A minibinder against Polynucleobacter methylmalonyl-CoA epimerase

A tryptophan in a loop is the landmark of this site on methylmalonyl-CoA epimerase from Polynucleobacter. Beside it, strands present a mixture of aromatic, histidine and charged side chains. All structures and outcomes here are computed, and none has been measured.

The target sequence: MAKLRHIAIAAENPFETAEFYKKAFAFTEVGRKEFSNPETSYGVFLSDGTISLAILHFGWDQGHGIDFRGIHHLGFVVDDLDGVTQDLESMGANCFEKRPKNTLGYSENKFIGPDKVIFDVVDQPWLGATKD

The starting binder, a helical protein of 92 residues: SDAYNIENLINLLKDLLEAVKKGDEERIADVLYMMTHLQSSMHERAVRAGVDLSPDVKELIKAINELKEAFRNGELTPEMVEELIKKFEAML

The two are predicted to dock like this:
């Protein structure tokens, strides 16, 4: 079973953008990081109880240029992370990052797929999201 | 840990080296794109943990940005990539 459960947005002002989604679609805040210095990213983590919506300001080029704003990457929750990773690689997606298991209670693998779309695959949901 | 980040970057640097040796500009661009997203992953992980980037992670990010600039300017060489592999292997 695979479920789309994560969307990350690159935003100019993630705090203002987060307030828009809270007001428009009743998202709740499940975490945030304030600006601390230009070498780090910052932002707001939202959820609607099913999906994780991360709204981030990136301090430099995050794959699409420094000025990019919009949908940055996707994430899927699966039952069998290793099996799905093997299947995706056989289908032509490249897994270019494998995260240590259970660092934050999940393992996250990162892929480049068709049309250069970046997506994550995990076997436990992001904060605020569900597996089912 | 920083070792995990360094290992993932070294794997991509080895892919980059092979692409640069072959003059495969489409593959070079693809690998650099993946390196930029590895950098994004380091940032997002730090944001989720409520911490700033470590000096070692900042070194990895600086190296990625220098390679991207070199490629954009037509100055990316196998020797530049080999030097970075050696540097980061020594940090493990």
């Amino acid at each position: 079973m695979a479920k789309l459960r994560h969307i990350a947005i690159a935003a100019e002002n993630p705090f203002e953008t987060a307030e828009f989604y809270k007001k428009a679609f009743a998202f709740t805040e499940v975490g945030r990081k304030e600006f601390s210095n230009p070498e780090t990213s910052y932002g707001v983590f939202l959820s609607d109880g099913t999906i994780s919506l991360a709204i981030l300001h990136f301090g430099w080029d995050q794959g699409h240029g420094i000025d990019f704003r919009g949908i940055h990457h996707l994430g899927f929750v699966v039952d069998d992370l290793d099996g799905v990773t093997q299947d995706l690689e056989s289908m032509g997606a490249n897994c270019f990052e494998k995260r240590p298991k259970n660092t934050l209670g999940y393992s996250e693998n990162k892929f480049i797929g068709p049309d250069k779309v970046i997506f994550d695959v995990v076997d436990q949901p992001w904060l605020g999201a569900t597996k089912d | 840990s920083d070792a995990y980040n360094i290992e993932n970057l070294i794997n991509l640097l080895k892919d980059l080296l092979e692409a640069v040796k072959k003059g495969d500009e489409e593959r070079i661009a693809d690998v650099l794109y993946m390196m930029t997203h590895l950098q994004s992953s380091m940032h997002e992980r730090a944001v989720r943990a409520g911490v700033d980037l470590s000096p070692d992670v900042k070194e990895l990010i600086k190296a990625i940005n220098e390679l991207k600039e070199a490629f954009r300017n037509g100055e990316l060489t196998p020797e530049m990539v080999e030097e970075l592999i050696k540097k980061f292997e020594a940090m493990l």

Each round changes the incumbent, the best design so far. Changed residues are always the binder's, and the partners they touch are the target's.

Round one puts methionine in place of Tyr33, which lies against the target's Gly63, His64, Ile112, Lys116 and Ile118, hydrogen bonding to His64 and the Lys116 backbone. The model finds binding about as likely as before. Methionine keeps only Gly63, so the ring's other contacts seem dispensable, but the incumbent stays.

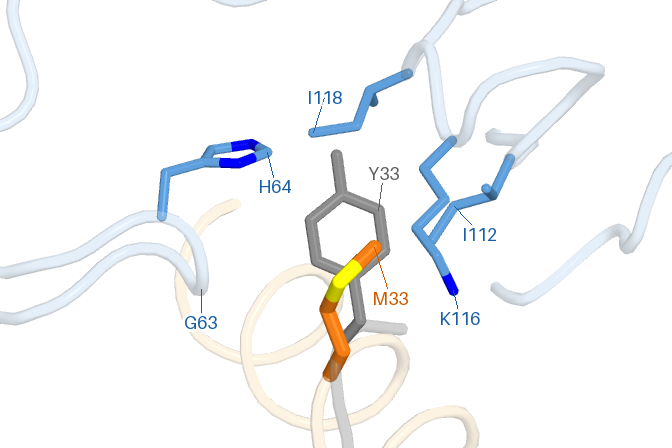
Methionine in place of Tyr33 near His64 and Lys116, with the old side chain gray, the new one orange and target residues blue. Each close-up shows one of several predicted models, with close polar atoms joined by dashes; the discussion ignores those that don't recur across predictions.

Round two has proline in place of Leu38, a second-helix residue resting on the target's Glu97. Predicted binding becomes far less likely, and no reliable pose emerges. Proline lacks the amide hydrogen a helix needs and probably distorts the main binding helix.

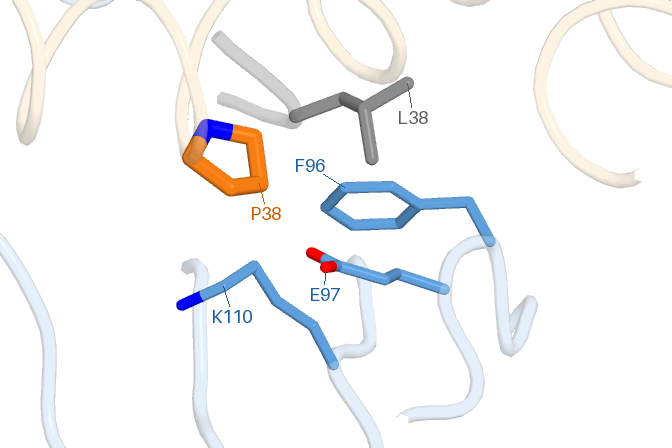
Proline in place of Leu38, overlaid on the earlier pose near Phe96 and Glu97.

Next comes leucine in place of Glu44, which touches the target's Leu56 and hydrogen bonds to His73. The computed chance of binding holds level. The binder docks differently, however, with leucine against Gln62, Gly63, Phe96 and Ile112, so the tie says little about leucine in the original site.

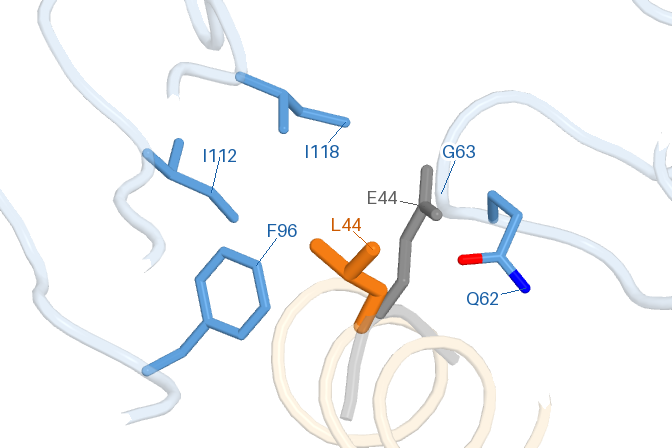
Leucine in place of Glu44 near Phe96 and Ile112, with the old binder overlaid on the new pose.

Round four tries asparagine in place of His43, a neighbor of the target's Trp60. By the model, binding is about equally likely. Again the pose changes, and asparagine meets Phe96 and hydrogen bonds to Glu97. The starting arrangement appears easy to dislodge.

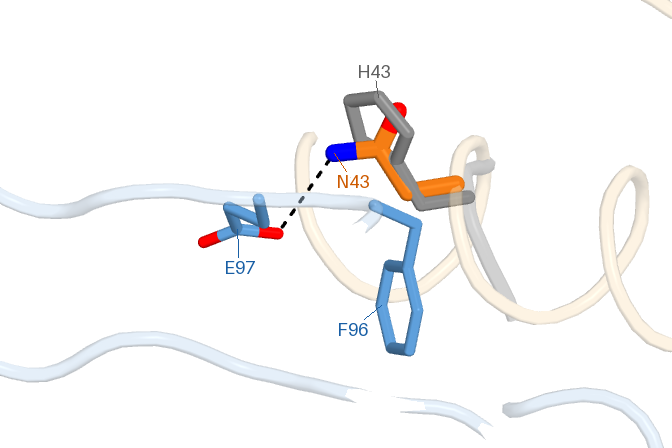
Asparagine in place of His43 near Phe96 and Glu97, with the old binder overlaid on the new pose.

Round five pairs lysine in place of Val47 with tyrosine in place of Arg48. Both old residues touch the target's Phe45, and the valine also meets its Lys33 and Ser41. The model judges this design less likely to bind and cannot place it with confidence. Lysine might repel Lys33, or tyrosine might fit poorly.

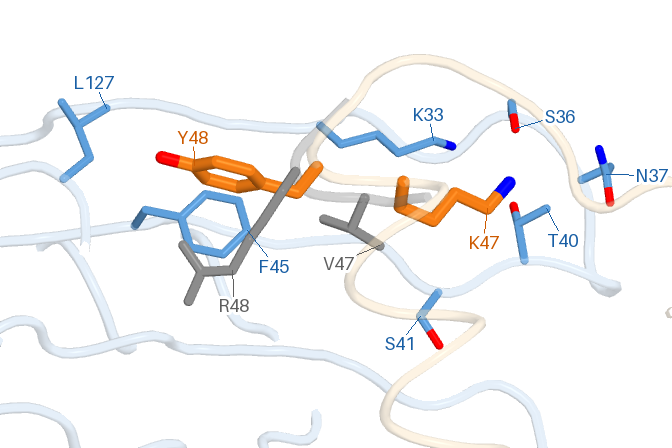
Lysine in place of Val47 and tyrosine in place of Arg48, overlaid on the earlier pose near Lys33 and Phe45.

Round six brings lysine in place of loop residue Asp52 and methionine in place of third-helix Lys68. These form salt bridges with the target's Lys33 and Asp61 respectively, and Asp52 also hydrogen bonds to Ser36. The predicted likelihood of binding hardly moves. The binder adopts another pose, where neither new residue makes a lasting contact.

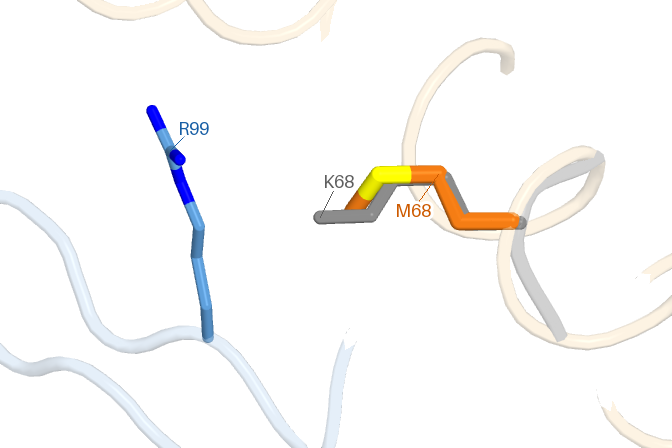
Methionine in place of Lys68 with the target's Arg99, the old binder overlaid on the new pose.

Round seven sets valine in place of His37, which nestles among the target's Gly63, His72, Phe96 and Ile118. Binding is far less likely in the model, with no trustworthy pose. Valine probably leaves this hollow underfilled, and its branching suits a helix poorly.

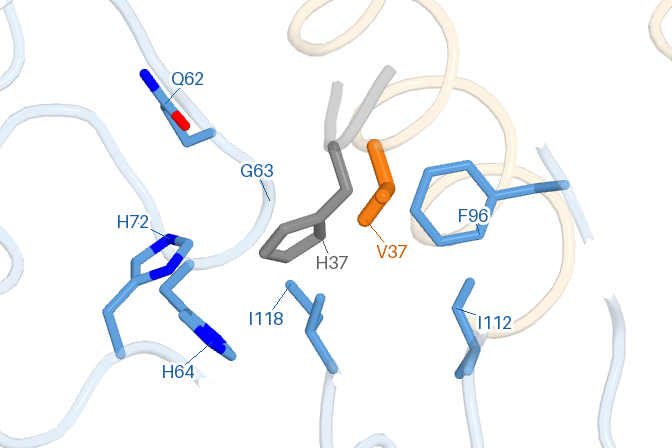
Valine in place of His37 among His72, Phe96 and Ile118.

Round eight places glutamine in place of Asp52, the partner of the target's Lys33 and Ser36. The model rates it far less likely to bind and settles on no pose. A lost salt bridge cannot be the whole explanation, since the lysine variant lost it too and held level by docking differently.

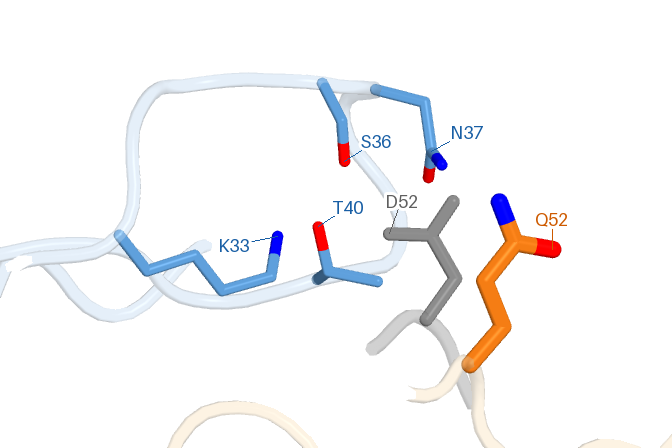
Glutamine in place of Asp52, overlaid on the earlier pose near Lys33 and Ser36.

Round nine combines serine in place of Asn8, which touches the target's Glu97 from the first helix, with arginine in place of Ser40, which grazes Phe58, Gln62 and His72. The computed chance of binding falls steeply, leaving the pose uncertain. Arginine may be too bulky here, though either change could be responsible.

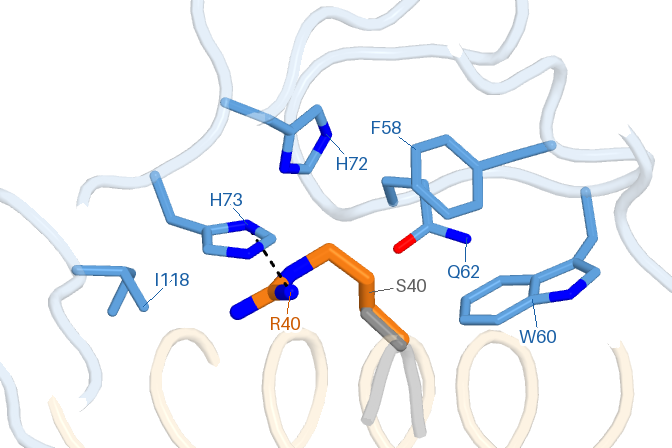
Arginine in place of Ser40 near Phe58, Gln62 and His72.

Round ten has threonine in place of Asn8, beside the target's Glu97, and arginine in place of Met34, which covers Phe96 and Ile112. This pair is predicted to be far less likely to bind and yields no dependable pose. Burying charge on that hydrophobic patch could be costly, but losing Asn8 is common to both this round and the previous one.

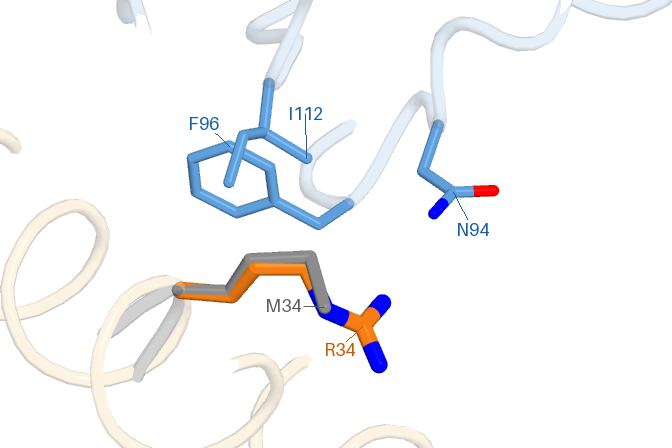
Arginine in place of Met34, overlaid on the earlier pose near Phe96 and Ile112.

Round eleven puts methionine in place of Arg48, which leans on the target's Phe45. The design is more likely to bind, by the model, and becomes the incumbent. Methionine keeps Phe45 and adds Tyr106. A flexible, uncharged chain plausibly suits these aromatic rings better than arginine does.

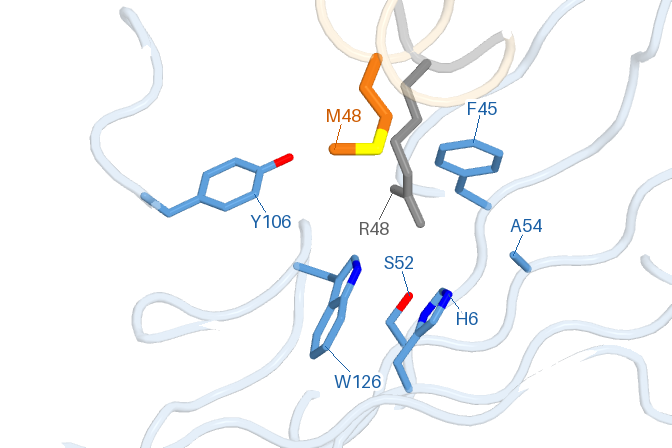
Methionine in place of Arg48 near Phe45 and Tyr106.

Round twelve joins threonine in place of Leu38, against the target's Glu97, with glutamine in place of Lys58, a third-helix residue with no regular partner. Predicted binding becomes more likely, and both are carried forward. Threonine only brushes Phe96 and Glu97, and glutamine brushes Asn37 and Glu39. The binder's Asp52 regains its bonds to Lys33 and Ser36, but the contacts do not reveal which change helps.

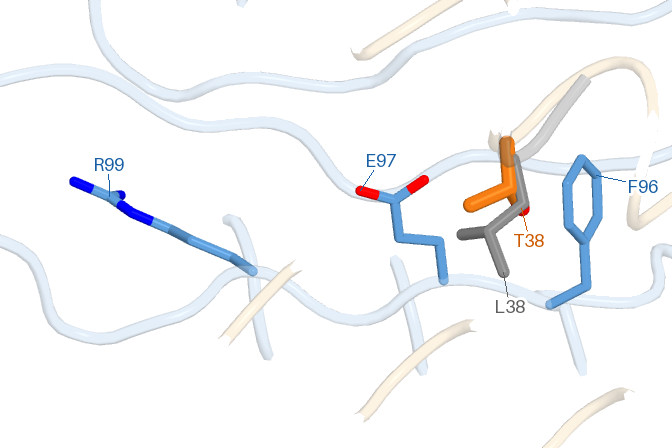
Threonine in place of Leu38 near Phe96 and Glu97.

Round thirteen tries aspartate in place of Glu44 and leucine in place of Met48. The glutamate now hydrogen bonds to the target's His6 and His73, while the methionine touches Phe45, Tyr106 and Leu127. The model makes binding far less likely. Aspartate turns to the target's Lys33 and Ser41, and leucine has no stable contact. Both are shorter, so lost reach may matter at either position.

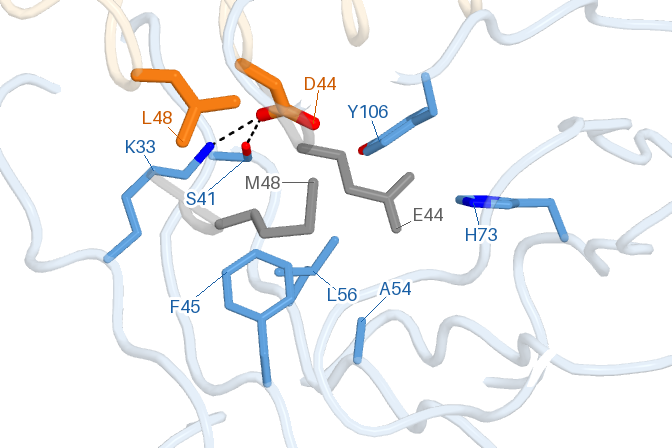
Aspartate in place of Glu44 and leucine in place of Met48 near Lys33, Phe45 and His73.

Round fourteen has serine in place of Met34, on the target's Phe96 and Ile112, and glutamate in place of Gln39, which skims Trp60. The modelled chance of binding is much the same, so the incumbent stands. Serine retains Phe96 and glutamate has no consistent partner, suggesting that position 34 need not be large.

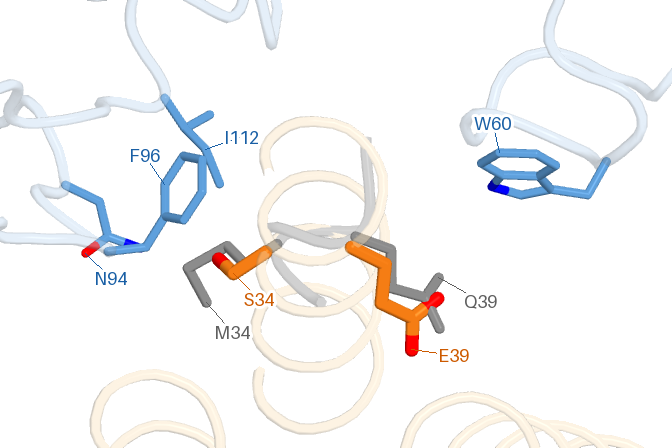
Serine in place of Met34 and glutamate in place of Gln39 near Trp60, Phe96 and Ile112.

Round fifteen sets phenylalanine in place of Leu53, a loop residue that by now has no lasting target contact. The model finds binding more likely, and the change is kept. The ring reaches the target's Thr40, while the binder's Gln39 gains a hydrogen bond to Trp60 and its Thr38 settles onto Phe96 and Glu97. The larger side chain may help seat the whole helix.

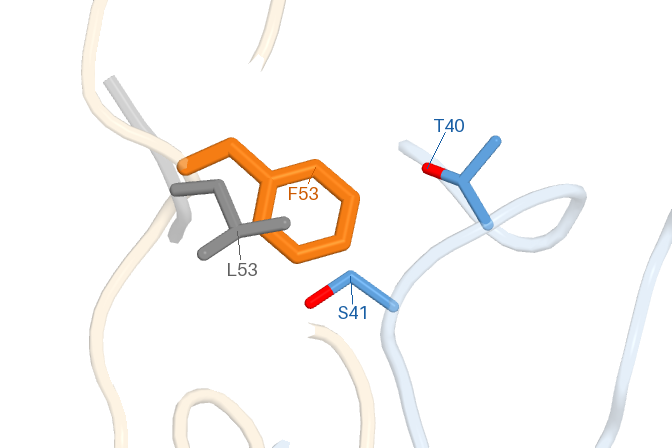
Phenylalanine in place of Leu53 near Thr40 and Ser41.

Round sixteen brings leucine in place of both Thr38 and His43. The threonine touches the target's Phe96 and Glu97. The histidine lies among its Thr40, Ser41, Leu56, Phe58 and Trp60, hydrogen bonding to the Ser41 and His57 backbones. The pair is more likely to bind, by the model, and is adopted. The restored Leu38 keeps threonine's partners, and Leu43 meets the target's Ser41, Phe58 and Trp60. Leucine favors helices and suits aromatic neighbors, though the credit cannot be divided.

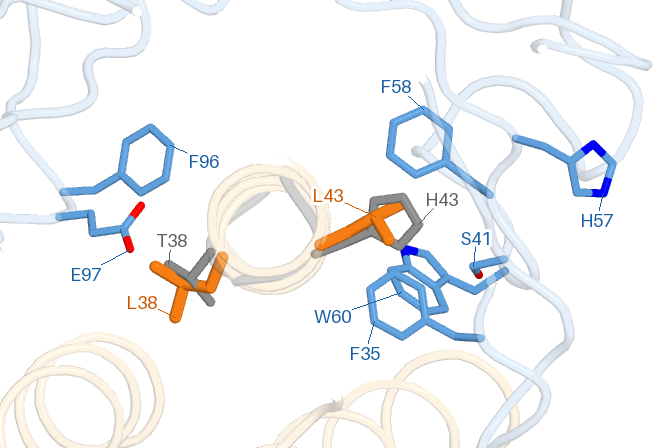
Leucine in place of His43 and Thr38 near Phe58, Trp60 and Phe96.

That design is the overall best, predicted with a confident interface and far more likely to bind than the start. It differs by Leu43, Met48, Phe53 and Gln58, and in this complex Phe53 lies against the target's Trp60.

The final sequence: SDAYNIENLINLLKDLLEAVKKGDEERIADVLYMMTHLQSSMLERAVMAGVDFSPDVQELIKAINELKEAFRNGELTPEMVEELIKKFEAML

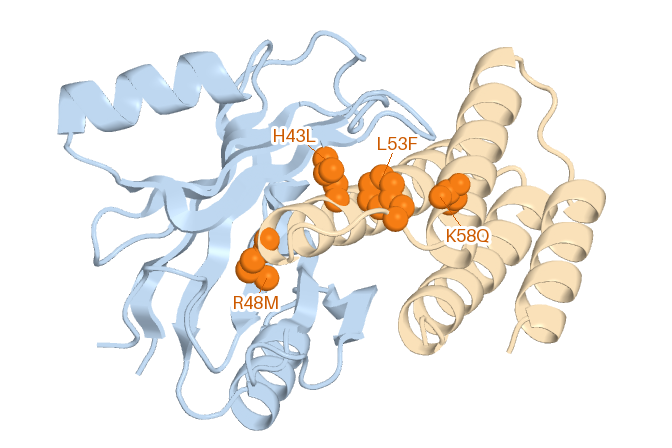
The final complex, with the target pale blue, the binder pale orange and side chains that differ from the start as orange spheres.

For this target, the predictions favor an unbroken second helix with hydrophobic side chains facing the aromatic patches. The clearest gains are methionine at binder position 48, against the target's Phe45 and Tyr106, and phenylalanine at 53, near Trp60. Leucines at 43 and 38, facing Trp60 and Phe96, are supported only as a pair. The binder's His37 seems needed between His72 and Phe96, and Glu44 is worth keeping for its reach to His6 and His73. Positions 33 and 34 look more forgiving.

The predictions argue against proline at binder position 38, valine at 37 and glutamine at 52. On the weaker evidence of paired changes, they also discourage replacing Asn8, arginine at 34 or 40, lysine at 47 with tyrosine at 48, and shortening 44 and 48 together.